# Shaping a nanobody against redox-active disulfide protein 2

The target is redox-active disulfide protein 2 from the Parcubacteria group.

Target sequence: MKIEVIGSGCKKCSNLFELTKVVISEMGIKDAVLYSTDINKIITLGLISSPILTIDDKPILVGILPDKEKLKDIISKNI

Starting nanobody: QVQLVESGGGLVQVGGSLRLSCVVSGSVLSLALMGWYRQAPGKRREMVADIYANGRTNYAGSVKGRFTISRDNAKKTSYLQMNNVKPEDTGVYYCRLLDAEVYWGQGTQVTVSS

Predicted complex (target, then binder):
């Protein structure tokens, strides 16, 4: 399973990356969480907001930084 | 409250056609990505097709050339045209919407009979 946060390098983006690492660890998931600032990934996905969280290259979260419990819920419904 | 309602499922003969619809209700921002997934009994849910707001489409290899996804933004609706259906297309088809976060429909059964 590929878990990736795509961001512009902003504070919201880095916060989502760090929070995603915490949530993935608490869920017992062994896969690494990747972070990318490659803007071409955002353009290729046809999206206009960051950060983006993807699971296996599919976006599941766009443009928001949820709290930990909300993020856990979002991830669990998309794995 | 965002809700997704699928329709158009049912029984279809091998080689036949069926059109699925998914209507989104509630307050949405962008309808960033609309899609269709399916799940056969005892199997994992798999992506079938999706379509971005800019019109970009993706298809599972098993349906490419047979299925077509489209969307009508004014009606907040996505469509899956299923042509030349095969027995392996049998399953529950779920509408998926990404609009900040992901929403799912309740699913509609498609059964391909010989």
């Amino acid at each position: 399973m590929k878990i990736e946060v795509i961001g512009s390098g902003c504070k919201k983006c880095s916060n989502l990356f760090e929070l995603t690492k915490v949530v993935i660890s608490e869920m017992g998931i062994k896969d690494a969480v990747l972070y990318s600032t490659d803007i071409n990934k955002i353009i290729t996905l046809g999206l206009i907001s960051s950060p983006i969280l993807t699971i296996d290259d599919k976006p599941i979260l766009v443009g928001i930084l949820p709290d930990k419990e909300k993020l856990k819920d979002i991830i669990s419904k998309n794995i | 409250q965002v809700q997704l309602v699928e329709s158009g499922g049912g029984l279809v003969q091998v080689g036949g056609s069926l059109r699925l619809s998914c209507v989104v209700s509630g307050s949405v921002l962008s309808l960033a990505l609309m899609g269709w997934y399916r799940q056969a009994p005892g199997k994992r849910r798999e992506m079938v097709a999706d379509i971005y707001a800019n019109g970009r489409t993706n298809y599972a290899g098993s349906v490419k050339g047979r299925f077509t996804i489209s969307r009508d933004n004014a009606k907040k609706t996505s469509y899956l045209q299923m042509n030349n259906v095969k027995p392996e297309d049998t399953g529950v088809y779920y509408c998926r919407l990404l609009d900040a976060e992901v929403y799912w429909g309740q699913g509609t059964q498609v059964t391909v009979s010989s």

All structures and outcomes here are computed from models of the binding interface, not measured.

## 1. L33S and L98Q

Together, L33S in CDR1 and L98Q in CDR3 (numbered sequentially along the nanobody) are expected to hurt. In the starting design, our first template, both leucines rest against target P59, and L98 also reaches target I60 and V62. With polar replacements, the mutant cannot be placed reliably, plausibly because this nonpolar patch loses its cover.

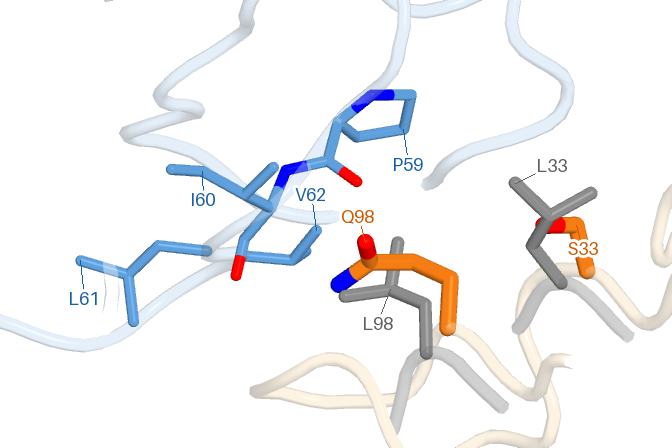
L33S and L98Q beside target P59, I60, L61 and V62, with old side chains in gray, new ones in orange and target residues in blue. Throughout, dashed lines are the polar contacts of just the one model drawn; the description keeps to bonds found in a majority of the models.

## 2. R96G

R96G, in CDR3, scores below the template. The arginine hydrogen-bonds to the backbone of target P59. Glycine has no side chain to do so and may also loosen the loop, either of which could explain why the mutant's binding mode is uncertain.

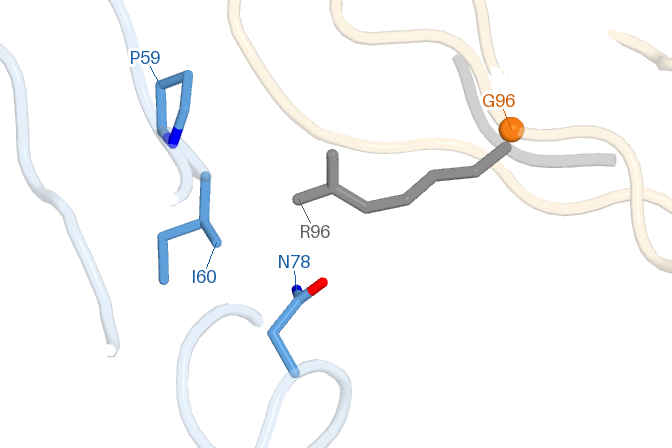
R96G near target P59, I60 and N78.

## 3. L98F

L98F is predicted to be damaging. Leucine lies against P59, I60 and V62 on a target strand, whereas phenylalanine yields no dependable complex. Both are hydrophobic, which suggests that size or shape matters here.

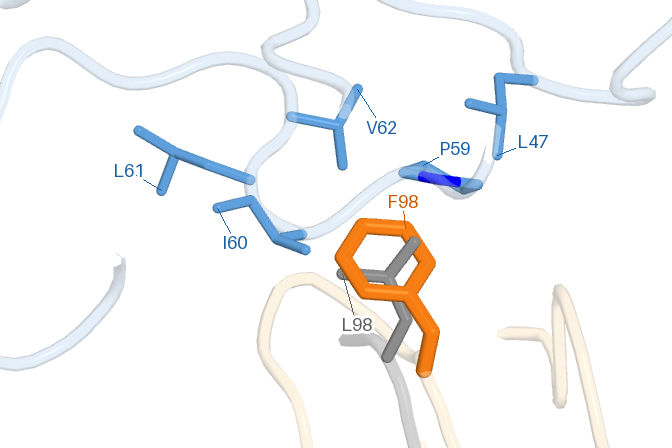
L98F with target L47 and P59 through V62.

## 4. V102Q

The CDR3 substitution V102Q is a predicted loss. Valine nestles against target I60 and N78. Longer, polar glutamine may suit that space poorly, though the model is too uncertain to show where it goes.

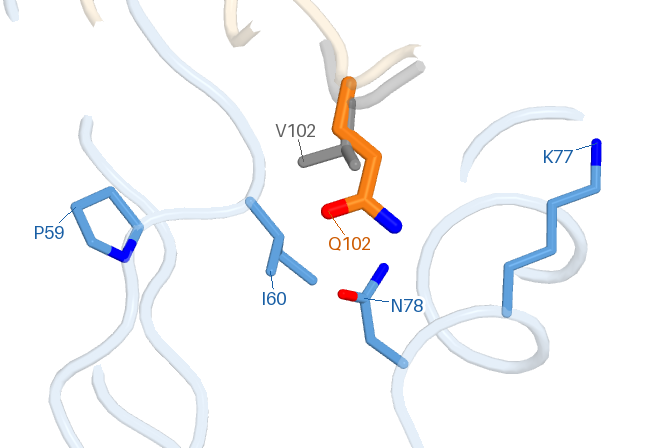
V102Q among target P59, I60, K77 and N78.

## 5. L98I

The L98I mutant is predicted to bind worse. Isoleucine is the same size as leucine but branches nearer the backbone, and even that leaves no convincing fit. The surface formed by target P59, I60 and V62 seems to prefer leucine's shape.

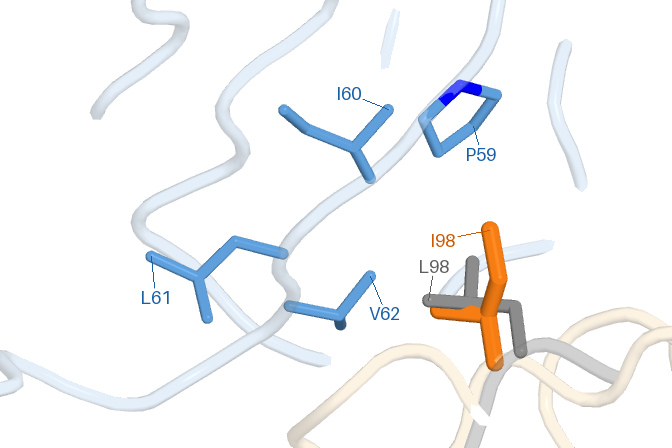
L98I beside target P59, I60, L61 and V62.

## 6. Y52W and L98Y

Pairing Y52W in CDR2 with L98Y is expected to hurt. The template's Y52 touches target L45, L47 and P59, while its L98 covers the strand. Both side chains grow, and the mutant has no trustworthy placement. Crowding is a possible cause, but neither substitution can be singled out.

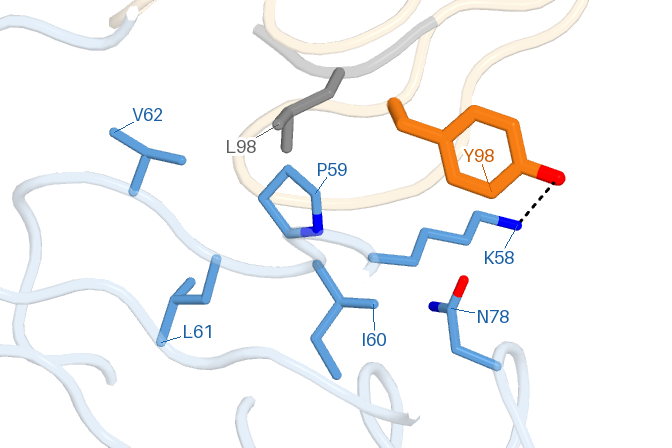
L98Y with target K58 through V62 and N78.

## 7. R56I, L98I and A100R

The combination of R56I, L98I and A100R scores below the template. Originally, R56 in CDR2 hydrogen-bonds to the backbone of target T44, and A100 in CDR3 pairs its backbone with target V62 while touching I64. The new contacts cannot be read with confidence. Since L98I is unfavorable alone, the result says little about its companions.

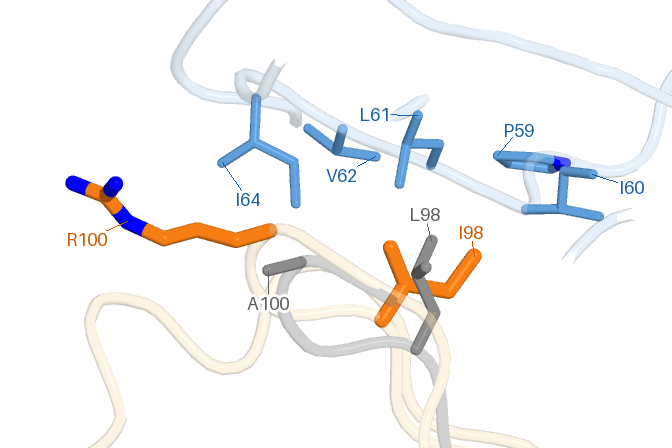
L98I and A100R near target P59 through V62 and I64.

## 8. A100L and E101Y

A100L with E101Y, both in CDR3, is a predicted gain, and this mutant becomes the template. L100 keeps alanine's backbone hydrogen bond to target V62 and offers I64 a larger hydrophobic partner. At position 101, a salt bridge with target K70 gives way to tyrosine lying against K70 and I74 on a helix. Lysine's long hydrocarbon stem can make a good neighbor for a ring.

Nearby, binder V102 gains a backbone hydrogen bond with target I60, and framework W104 now bonds to target N78 and the K77 backbone. The two substitutions may seat the whole loop more snugly.

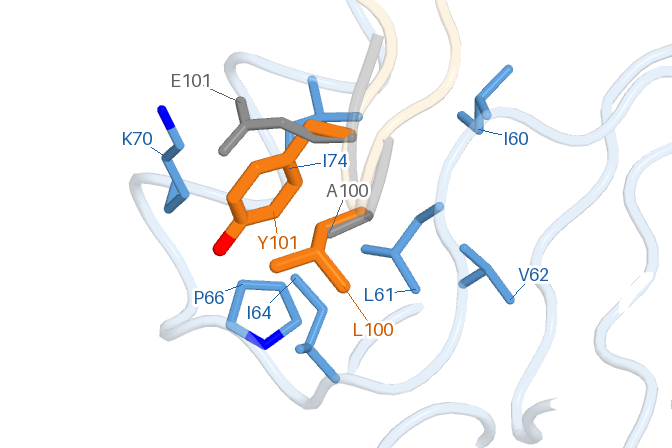
A100L and E101Y with target residues including V62, I64, K70 and I74.

## 9. L33A, Y52M and L98F

L33A, Y52M and L98F together bring a large predicted loss. In the new template, L33 meets target P59, Y52 meets L45 and L47, and L98 spans P59 through V62. The mutant finds no reliable arrangement, perhaps because so much hydrophobic contact is reshaped at once.

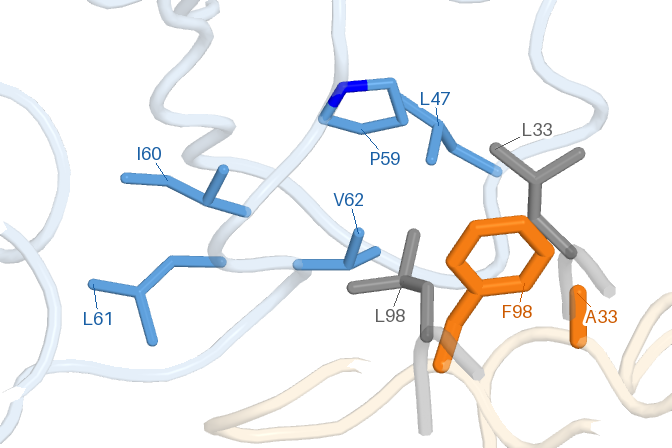
L33A and L98F beside target L47 and P59 through V62.

## 10. Y52M, L100T and V102W

With Y52M, L100T and V102W, the nanobody is predicted to bind far worse. It gives up the ring beside target L45 and L47 and the leucine beside I64, and puts a bulky tryptophan where valine meets I60 and N78. The backbone pairing may suffer, but the modelled complex is too doubtful to confirm that.

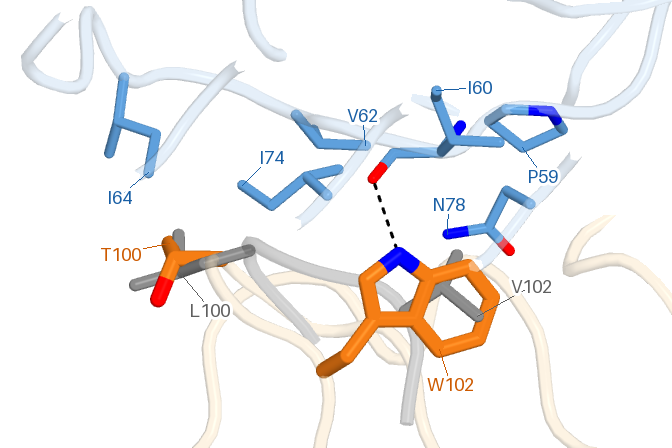
L100T and V102W near target P59, I60, V62, I64, I74 and N78.

## 11. A32V and L98I

A32V in CDR1 plus L98I is expected to hurt badly. The template's A32 only grazes target L47, whereas its L98 lies across the strand. No credible binding mode emerges. L98I is the natural suspect given its earlier showing, though valine may contribute.

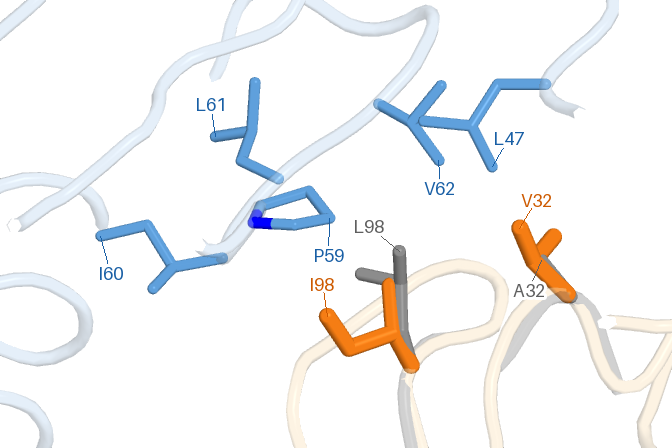
A32V and L98I, overlaid on the template's pose, with target L47 and P59 through V62.

## 12. R56I

On its own, R56I is predicted to be advantageous, and it joins the template. By this stage the arginine leans on target T44 without its original hydrogen bond. Isoleucine makes only glancing contact with T44 and L45, so the contacts do not readily explain the gain.

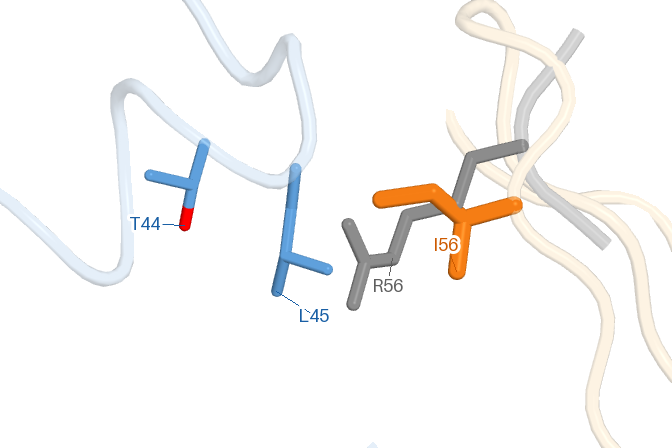
R56I next to target T44 and L45.

## 13. A32L, N58D and V102T

The mutant carrying A32L, N58D and V102T scores below the template. L32 reaches further than alanine, settling against target L47 and V62. In CDR2, binder N58 brushes target K58, but D58 finds no stable partner. T102 keeps the backbone pairing with target I60 and trades nonpolar contact with that residue for a hydrogen bond to its backbone. Binder D50 also loses its salt bridge to target K58. These losses may outweigh what leucine adds.

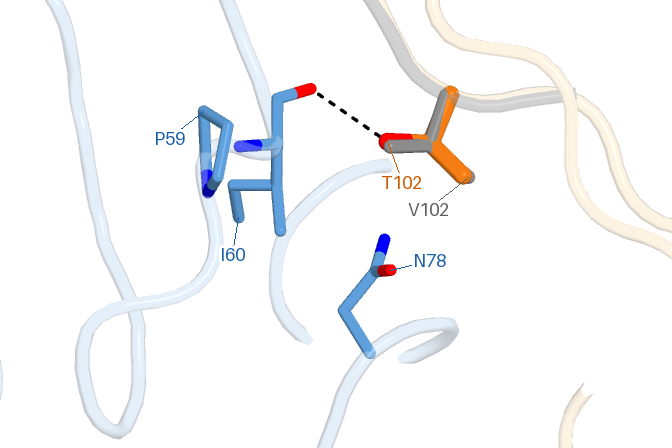
V102T beside target P59, I60 and N78.

## 14. V102T

V102T alone is predicted to be severely damaging. Threonine swaps a valine methyl for a hydroxyl. It again adds a hydrogen bond to the backbone of target I60, but valine's close fit against I60 and N78 disappears, as does the bridge from binder D50 to target K58. A new contact between binder Y101 and target I64 apparently cannot compensate.

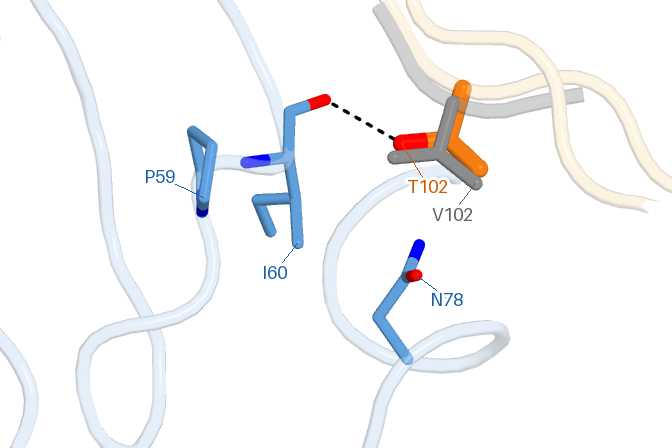
V102T with target P59, I60 and N78.

## 15. A32L, R96Q and V102T

Combining A32L, R96Q and V102T is expected to help, and all three enter the template. L32 again covers target L47 and V62. Q96 surrenders arginine's hydrogen bond to the target P59 backbone and just skims N78. This time T102 preserves valine's backbone pairing and its fit against I60 and N78, while adding a hydrogen bond to N78. Framework R45 also bonds to the target K77 backbone.

Threonine's value therefore seems to depend on its neighbors. Shortening residue 96 may give it room, although R96Q is never tested alone.

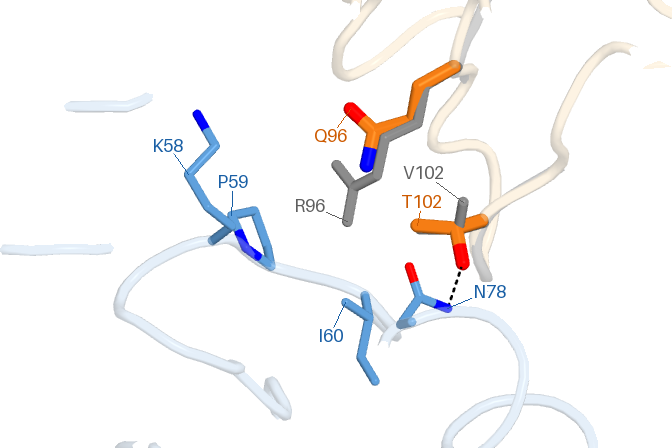
R96Q and V102T near target K58, P59, I60 and N78.

## 16. N58D

N58D by itself is a predicted gain and is kept. Where asparagine only brushes target K58, aspartate now forms a salt bridge, a likely source of the benefit. The same substitution makes no steady contact in mutant 13, so the pairing appears to need the right surroundings.

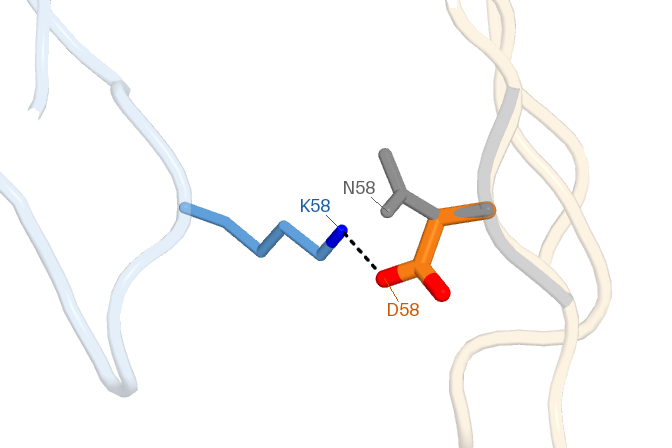
Binder substitution N58D beside target K58.

## What this target wants

The best design is mutant 16, which carries A32L, R56I, N58D, R96Q, A100L, E101Y and V102T. It has a confidently modelled interface and is predicted to bind far better than the start.

Final nanobody: QVQLVESGGGLVQVGGSLRLSCVVSGSVLSLLLMGWYRQAPGKRREMVADIYANGITDYAGSVKGRFTISRDNAKKTSYLQMNNVKPEDTGVYYCQLLDLYTYWGQGTQVTVSS

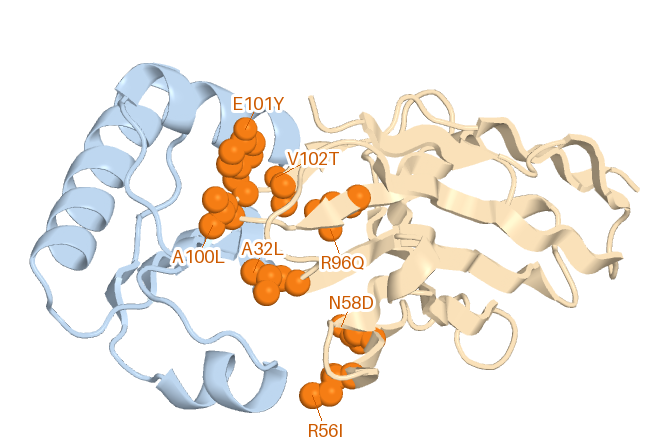
The final complex, with the target in pale blue, the binder in pale orange and side chains that differ from the start as orange spheres.

The predictions favor a CDR3 that runs along the target strand, with the backbones of binder residues 100 and 102 bonded to target V62 and I60. Hydrophobic side chains surround this pairing: binder L98 over target P59, I60 and V62, L33 and Y52 at P59, L32 at L47 and V62, I56 at L45, and L100 at I64. Binder Y101 lays its ring against target L61, K70 and I74.

Around that patch, the models favor matched polar partners: acidic binder residues at 50 and 58 for target K58, and hydrogen bonds from binder R45, T102 and W104 to the helix end at target K77 and N78.

Above all, they argue against replacing L98, since every mutant that does so scores below its template. They also disfavor glycine at 96, glutamine at 102, and combinations that shrink L33, replace Y52 or put tryptophan at 102. Threonine at 102 is favored only in the company of L32 and Q96.